The target was an ABM domain-containing protein from Hyphomicrobiales, possibly one domain of a longer chain. Its binding site lay along a largely helical stretch of mixed charged, polar and aromatic residues, with neighbouring strands and loops at the edges.

Target sequence: MFIAMNRFKVVKGEEAAFETVWSSRKTRLDEMNGFIAFRLLKGPEKEDHTLYSSHTTWASKEDFTAWTKSDQFRESHRNAGQPRATPMYLGHPEFEGFETVLSEANPHLPRQAAE

The binder was an antibody Fv, with residues numbered sequentially along its heavy and light chains.

Starting binder: VH: EVQLVQSGAEVKKPGASVKVSCKASGYTFTDYDHYWVRQAPGQGLEWIGEILLKYGLKNFNEKFKSRATLTVDTSTSTAYLELSSLRSEDTAVYYCAREGDDDYWGQGTLVTVSS VL: DIQMTQSPSSLSASVGDRVTITCKASQNVGTMLAWFQQKPGKAPKGLIRSASSLQSGVPSRFSGSGSGTDFTLTISSLQPEDFATYYCQQYLGIPSTFGQGTKVEIK

Folding the sequences together gives this model.
């Protein structure tokens, strides 16, 4: 399992606008083999920004790689690259990718979720 | 003008290593994926591996993974392929290439492995 | 590995002919397929990406079509400079793989 995160330093006051861009966006991720889940994460507030991260879960690093080369990826990033007079976030997004080396689940949750 | 200029031809003995360089110009080196392909005399094209610089990821053909090392020097915009434990069947022309909307290839580096 | 099979392995044609080369993938690769031209002693040159997208500087007589497993490169009117070997490449899977090549020769 591969987890890809792209971190944004969202300018204070732009949080709701930033979240709206993401909630209205068509990513076409559900067309990609090995795509598992997407989350937009709101992190700590700092002096000059609020940290956000996109969070995608993939069956493998290879499935993530295929997505980055796809037309679905290029089309979604073409639309997201529209310029604004005032940027919603500071600098450039910072990418981090993680391969899962240990995975544990709570054995008691599946019994409750089955109800 | 996009250019990929490779290092010169090499003659090696079995068991040695070779390091082929690929100097990029005419584009922002760190914005693109780079891959390596080889072509044995009279043969087709064989993909070796790639570096996705934007994501800090490397992918390898399993055939080469134990012997191939892909590195970059971003200060000189140069990609490197190192292939260790050379055998006579490693005799080939080695190409670097940049992936994108357009594909660009280096001129090739002949590596000859002989006793 | 995803195998790429080209047909024919070679063909002879005259200037002005319509040339069709096919490429079949062992698995569905969507549209993640490229075509390359290679002349003797030269590096491959990109022609088509995304199955049908013409690369910069490539003459409009070249076209690509297909999706999934079956792909076609067409040269609508063969020119003297088009006598070369042509390769398809899938870039969905790891490793990326090439077809065995199709040599286009003068008749």
């Amino acid at each position: 399992m591969f987890i890809a995160m792209n971190r944004f330093k969202v300018v204070k006051g732009e949080e709701a606008a930033f979240e709206t861009v993401w909630s209205s966006r068509k990513t076409r991720l559900d067309e990609m083999n090995g795509f598992i889940a997407f989350r937009l994460l709101k992190g700590p507030e700092k002096e000059d920004h609020t940290l956000y991260s996109s969070h995608t879960t993939w069956a493998s690093k290879e499935d993530f790689t295929a997505w980055t080369k796809s037309d679905q990826f290029r089309e979604s990033h073409r639309n997201a690259g529209q310029p604004r007079a005032t940027p919603m976030y500071l600098g450039h997004p910072e990418f981090e990718g993680f391969e899962t080396v240990l995975s544990e689940a709570n054995p008691h949750l599946p019994r409750q979720a089955a109800e | 003008e996009v250019q990929l200029v490779q290092s010169g031809a090499e003659v090696k003995k079995p068991g040695a290593s070779v390091k082929v360089s690929c100097k990029a110009s005419g584009y922002t080196f760190t914005d693109y994926d780079h891959y390596w392909v080889r072509q044995a005399p009279g043969q087709g094209l064989e993909w070796i591996g790639e570096i996705l610089l934007k994501y800090g990821l490397k992918n390898f053909n399993e055939k080469f993974k134990s012997r191939a090392t892909l590195t970059v020097d971003t200060s000189t915009s140069t990609a490197y392929l190192e292939l260790s434990s050379l055998r006579s069947e490693d005799t080939a022309v080695y190409y670097c290439a940049r992936e994108g909307d357009d594909d660009y290839w280096g001129q090739g580096t002949l590596v000859t492995v002989s006793s | 590995d995803i195998q790429m099979t080209q047909s024919p392995s070679s063909l002879s044609a005259s200037v002005g002919d319509r040339v069709t080369i096919t490429c079949k993938a062992s698995q569905n690769v969507g549209t993640m397929l490229a075509w390359f031209q290679q002349k003797p002693g030269k590096a491959p040159k990109g022609l088509i990406r995304s199955a049908s997208s013409l690369q910069s500087g490539v003459p409009s007589r070249f076209s690509g079509s297909g999706s999934g497993t079956d792909f076609t490169l067409t040269i609508s009117s063969l020119q003297p400079e088009d006598f070369a070997t042509y390769y398809c490449q899938q870039y969905l899977g790891i490793p990326s793989t090439f077809g065995q090549g199709t040599k286009v020769e003068i008749k």

All structures and effects on binding described here came from computation, not experiment.

At the start, heavy CDR-H2 covered a hydrophobic patch around the target's Phe64 and Phe95. Heavy Glu50 and Glu99 formed salt bridges with target Lys69, heavy Asp101 paired with target Arg74, and the light chain lay against the same stretch from Glu62 to Asp71. Each trial made one or two swaps in the parent sequence, meaning the best design up to that point.

## Trial 1: light p.Leu92Asp

Light Leu92, in CDR-L3, only grazed target Ala66. After its swap to aspartate, predicted affinity stayed about level with that of the parent sequence, which was retained. Asp92 brushed target Asn33 and Ala66 without engaging either firmly. The leucine had probably contributed little, so a small charged side chain could replace it at little cost.

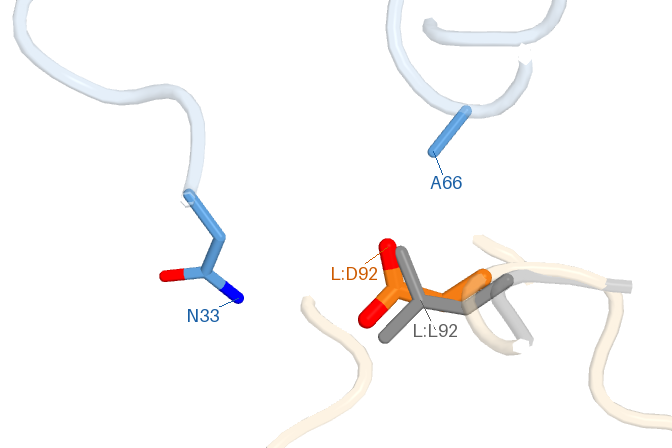
Light p.Leu92Asp beside target Asn33 and Ala66, with the old side chain gray, the new one orange and the target's residues blue. Dashes in these pictures mark polar contacts in a single prediction; a bond that most other predictions lack is treated as absent in the text.

## Trial 2: light p.Tyr91Ser

Light Tyr91, also in CDR-L3, rested against target Lys69. The serine variant was predicted to bind more weakly than the parent sequence and was set aside. Ser91 hardly reached the lysine. A lysine has a long hydrocarbon stem that an aromatic ring can cover, and serine was probably too short to do that job.

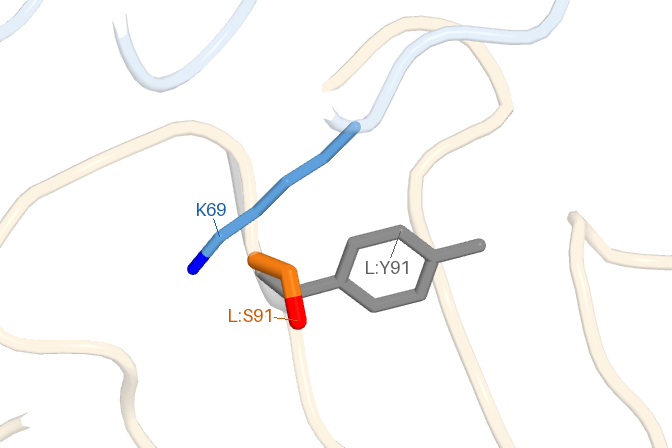
Light p.Tyr91Ser with target Lys69.

## Trial 3: heavy p.Tyr55Asp and p.Leu57Val

These swaps both fell in CDR-H2, where heavy Tyr55 lay against target Phe64, Thr68 and Phe95, and heavy Leu57 against target Phe2, Lys61 and Phe64. The variant's predicted hold on the target was far weaker, and it was discarded. The complex could not be modelled reliably. Putting a charge beside phenylalanines and shortening a neighbouring hydrophobic side chain could each have hurt, but the trial did not separate them.

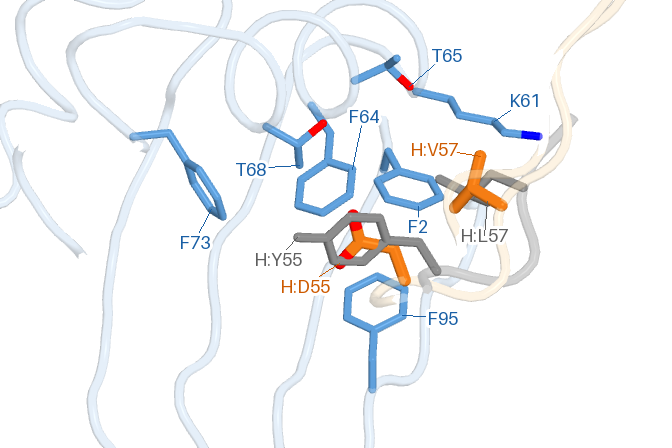
Heavy p.Tyr55Asp and p.Leu57Val with target Phe2, Lys61, Phe64, Thr65, Thr68, Phe73 and Phe95.

## Trial 4: heavy p.Tyr55Ile

Here heavy Tyr55 alone was swapped, replacing the ring that met target Phe64, Thr68 and Phe95 with a branched aliphatic side chain. The modelled association was about as strong as in the parent sequence, which stayed in place.

The binder shifted, however, and Ile55 met target Asn6 and Phe73. Heavy Leu52 moved from target Thr65 to Thr68, heavy Lys54 reached target His77, and heavy Leu57 exchanged target Phe2 and Lys61 for Phe95. The new contacts apparently made up for the lost ones, so an even result did not mean that isoleucine filled the tyrosine's role.

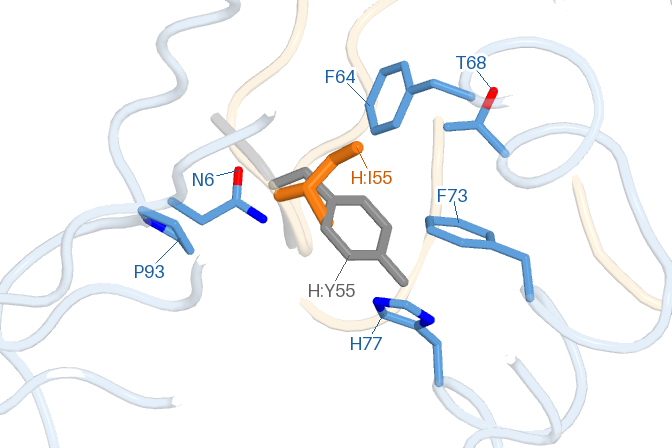
Heavy p.Tyr55Ile, with the old binder laid onto the new pose, among target Asn6, Phe64, Thr68, Phe73, His77 and Pro93.

## Trial 5: heavy p.Tyr55Phe and p.Lys58Leu

One swap removed the hydroxyl from heavy Tyr55 on the hydrophobic patch. The other replaced heavy Lys58, whose backbone hydrogen-bonded to target Lys61. Computed affinity was essentially maintained, and neither swap was carried forward.

Phe55 kept the tyrosine's partners and added target Phe73, Leu58 preserved the backbone bond, and light Ile94 picked up target Thr65. This suggested that the ring mattered more than the hydroxyl, and it illustrated how a backbone bond can survive a change of side chain. Opposing effects of the two swaps could not be excluded.

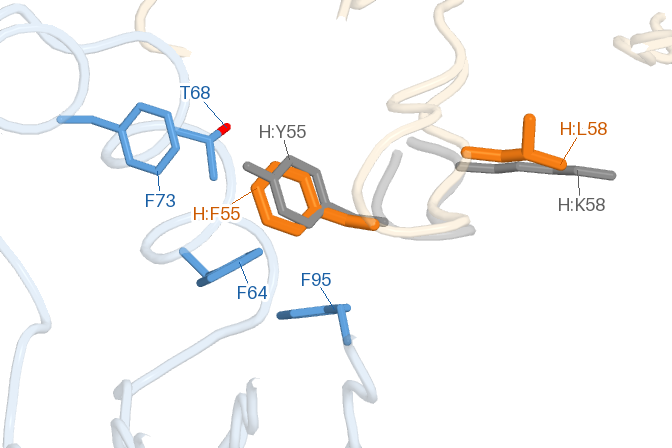
Heavy p.Tyr55Phe and p.Lys58Leu with target Phe64, Thr68, Phe73 and Phe95.

## Trial 6: light p.Ile94Ser

Light Ile94, in CDR-L3, sat against target Glu62. With serine there, the binder was predicted to bind more strongly, and this variant became the parent sequence. Ser94 touched the same glutamate, so the contacts alone did not explain the gain. A small polar side chain may have been a better neighbour for a carboxylate, which favors staying hydrated, than a bulky hydrophobic one.

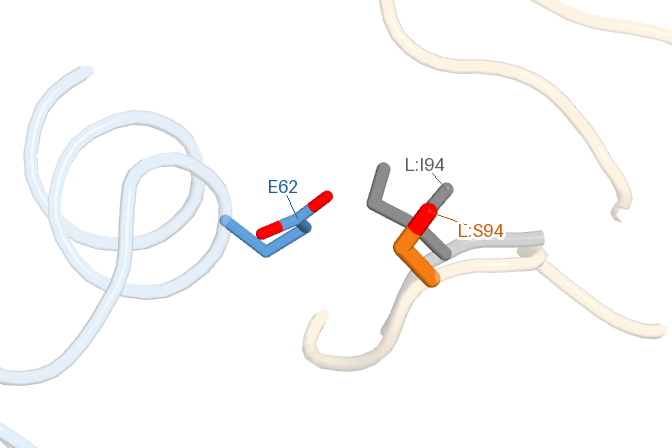
Light p.Ile94Ser with target Glu62.

## Trial 7: heavy p.Leu52Lys

Heavy Leu52, in CDR-H2, made a close contact with target Thr65. In the lysine variant, the expected grip on the target was much weaker, and the swap was dropped. No dependable binding arrangement emerged. One plausible cause was the introduction of a positive charge near target Lys69, in a spot that had held a nonpolar side chain.

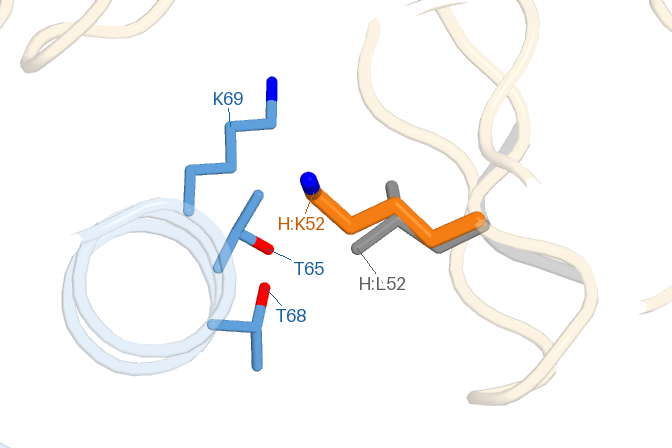
Heavy p.Leu52Lys, with the variant laid onto the earlier design's pose, beside target Thr65, Thr68 and Lys69.

## Trial 8: heavy p.Tyr55His

This swap gave heavy position 55 a different ring to set against target Phe64, Thr68 and Phe95. The predicted interaction was weaker than in the parent sequence, so tyrosine stayed. His55 reached the same residues, but its smaller, more polar ring probably covered the hydrophobic surface less well and cost more to remove from water.

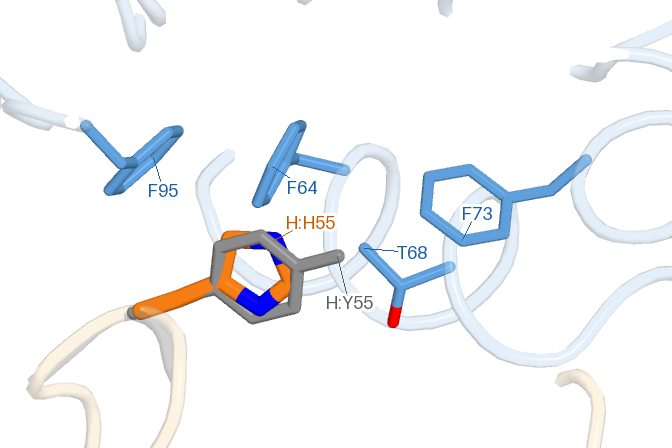
Heavy p.Tyr55His with target Phe64, Thr68, Phe73 and Phe95.

## Trial 9: heavy p.Lys54Trp

Heavy Lys54, in CDR-H2, made only glancing contact with target Phe95. Following the swap to tryptophan, predicted affinity fell sharply, and the parent sequence was kept. The variant could not be placed on the target with confidence, leaving the cause uncertain. The bulky indole may have crowded the edge of the site or disturbed the loop carrying heavy Tyr55 and Leu57.

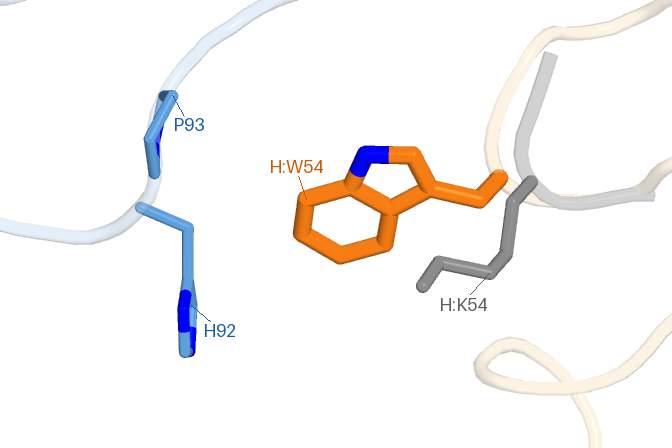
Heavy p.Lys54Trp near target His92 and Pro93.

## Trial 10: heavy p.Tyr55Met

Methionine offered a flexible, nonpolar replacement for heavy Tyr55 against target Phe64, Thr68 and Phe95. This binder was computed to bind far more weakly than the parent sequence and was not kept. Met55 retained the same partners, so the contacts did not account for so large a loss. In this pose the patch may have needed a broad, rigid ring; isoleucine had held its own only with a shifted pose.

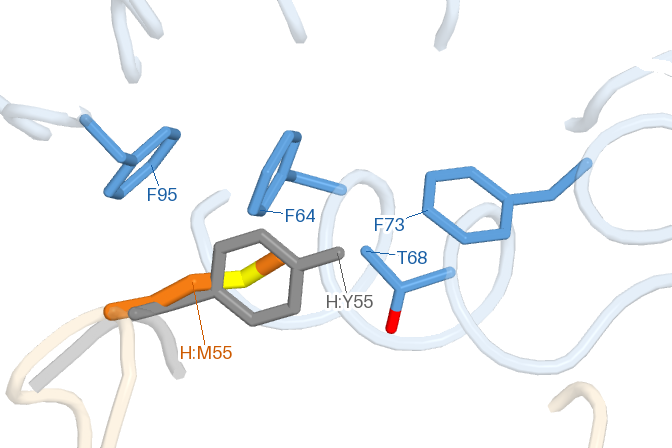
Heavy p.Tyr55Met with target Phe64, Thr68, Phe73 and Phe95.

## Trial 11: heavy p.Tyr55Val and light p.Met32Ile

Heavy Tyr55 on the hydrophobic patch was swapped together with light Met32, a CDR-L1 residue lying across target Ala66, Lys69 and Ser70. The variant's modelled hold was much weaker, and both swaps were abandoned. Its position on the target was too uncertain to interpret. Both replacements were shorter and branched near the backbone, so either might have failed to reach the original partners.

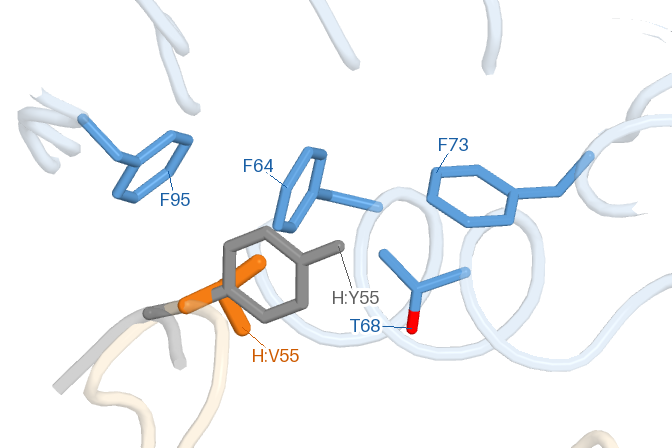
Heavy p.Tyr55Val, with the variant laid onto the earlier design's pose, beside target Phe64, Thr68, Phe73 and Phe95.

## Trial 12: heavy p.Asn59Asp and light p.Leu92Phe

Heavy Asn59 hydrogen-bonded to target Thr65, while light Leu92 skimmed target Asn33 and Ala66. With both swapped, the predicted association was far weaker than in the parent sequence, which was retained. No trustworthy model of the complex resulted. Aspartate removed a hydrogen-bond donor and brought negative charge near target Glu62, whereas phenylalanine added bulk. Neither could be blamed individually.

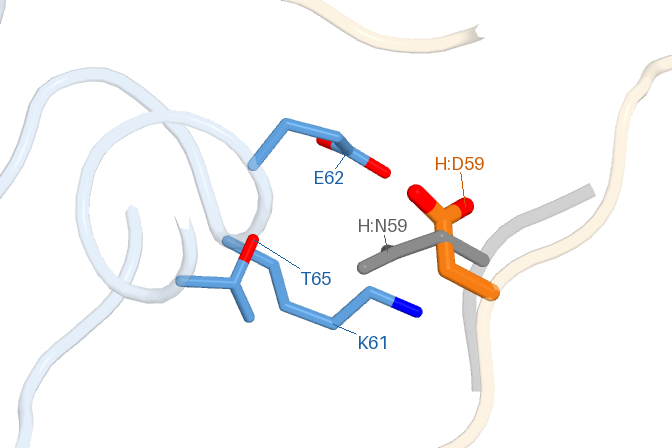
Heavy p.Asn59Asp with target Lys61, Glu62 and Thr65.

## Trial 13: light p.Leu92Asp and p.Ser96Trp

Both swaps lay in CDR-L3, where light Leu92 lightly touched target Asn33 and Ala66 and light Ser96 had no consistent target contact. Predicted affinity increased, and the double variant became the parent sequence, with light Ser94 still in place.

Asp92 hydrogen-bonded to target Asn33, Trp96 lay against target Lys69, and heavy Asp33 gained a salt bridge to that lysine. An indole suits both the stem and the positive tip of a lysine. The aspartate swap alone had made little difference in trial 1, which hinted at a role for tryptophan. However, that parent sequence was different and the hydrogen bond was new, so the credit belonged to the pair.

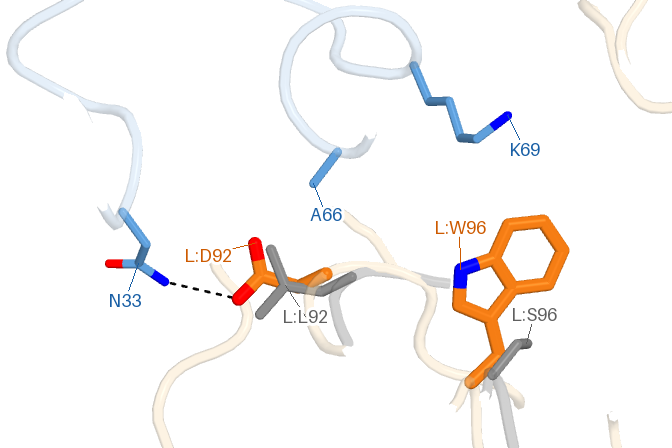
Light p.Leu92Asp and p.Ser96Trp with target Asn33, Ala66 and Lys69.

## Trial 14: light p.Tyr91His

Light Tyr91, still flanking target Lys69, was swapped for histidine. This binder was expected to bind much more weakly than the parent sequence and was rejected. His91 lost the lysine contact and only brushed target Ala66. Together with the serine result, this suggested that the position needed a ring large enough to reach and cover Lys69.

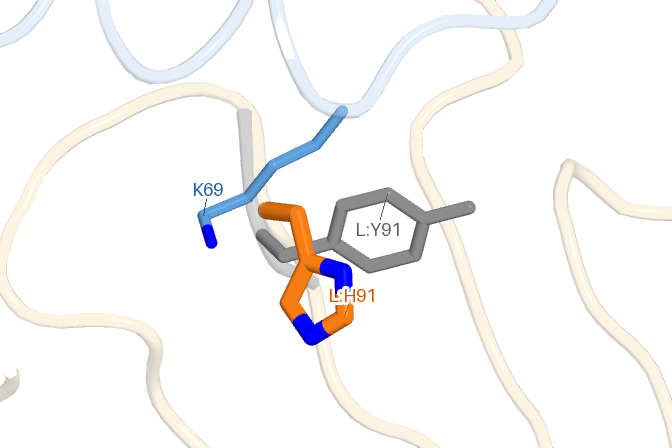
Light p.Tyr91His with target Lys69.

## Trial 15: light p.Gly30Leu

Light Gly30, in CDR-L1, had no side chain and no steady contact with the target. In the leucine variant, the predicted hold was stronger, and it became the parent sequence. Leu30 settled against target Met32 and Asn33, and light Asn28 gained a backbone hydrogen bond to target Asn33. The leucine probably extended the interface by filling unused space beside a nonpolar methionine.

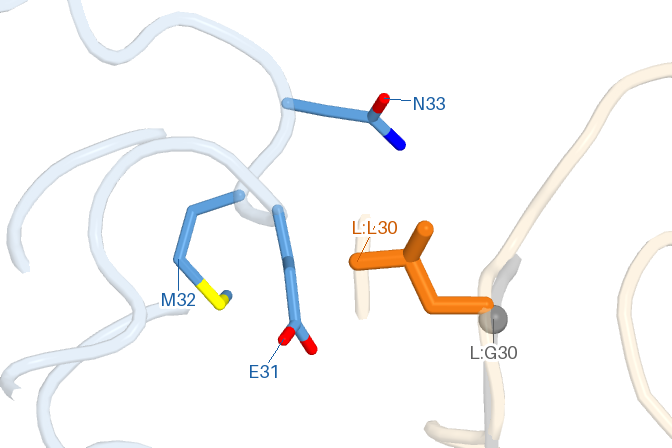
Light p.Gly30Leu with target Glu31, Met32 and Asn33.

## Trial 16: light p.Leu30Pro

Light Leu30, now against target Met32 and Asn33, was swapped for proline. The computed interaction was weaker than in the parent sequence, so leucine stayed. Pro30 kept contact with Asn33 but lost the target's Met32. Like glycine, proline probably lacked the reach to meet the methionine, and its ring may also have constrained the loop.

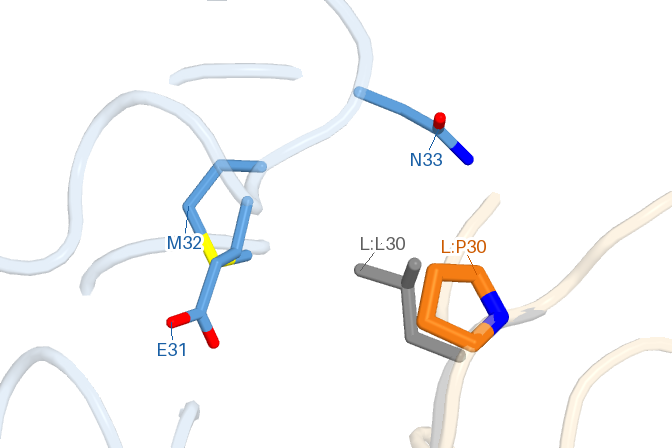
Light p.Leu30Pro with target Glu31, Met32 and Asn33.

## The resulting design

The best design overall came from trial 15 and carried light p.Gly30Leu, p.Leu92Asp, p.Ile94Ser and p.Ser96Trp, with the heavy chain unchanged. It was predicted to bind far more strongly than the starting binder, through a confidently modelled interface.

Final binder: VH: EVQLVQSGAEVKKPGASVKVSCKASGYTFTDYDHYWVRQAPGQGLEWIGEILLKYGLKNFNEKFKSRATLTVDTSTSTAYLELSSLRSEDTAVYYCAREGDDDYWGQGTLVTVSS VL: DIQMTQSPSSLSASVGDRVTITCKASQNVLTMLAWFQQKPGKAPKGLIRSASSLQSGVPSRFSGSGSGTDFTLTISSLQPEDFATYYCQQYDGSPWTFGQGTKVEIK

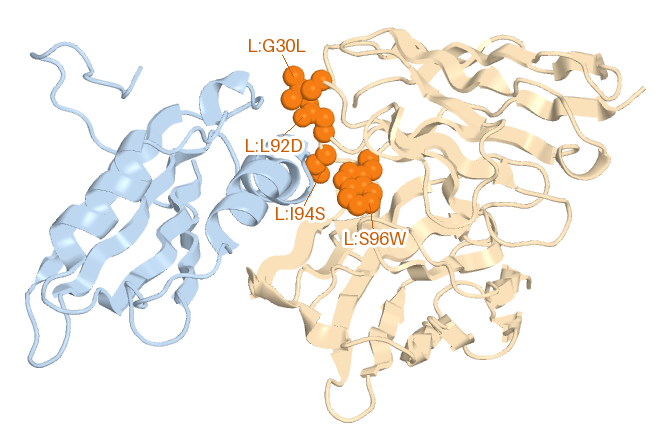
The whole final complex, with the target pale blue, the binder pale orange and the side chains that differ from the start as orange spheres.

## What this target wanted

The predictions favored surrounding target Lys69 with acids and large rings: heavy Asp33, Glu50 and Glu99 for its charge, and light Tyr91 and Trp96 alongside it. On the target's phenylalanine patch, they favored a broad aromatic ring at heavy 55, tyrosine or probably phenylalanine, with the leucines at heavy 52 and 57 left in place. At the edges, they favored leucine at light 30 to reach target Met32, a small polar residue at light 94 beside target Glu62 and, in company with Trp96, aspartate at light 92 for target Asn33.

The best design also kept the polar links from heavy Asn59 to target Thr65, heavy Asp101 to target Arg74 and light Ser50 to target Asp71, though none was tested alone. The predictions argued against smaller side chains at light 91, histidine or methionine at heavy 55, positive charge at heavy 52, tryptophan at heavy 54 and proline at light 30.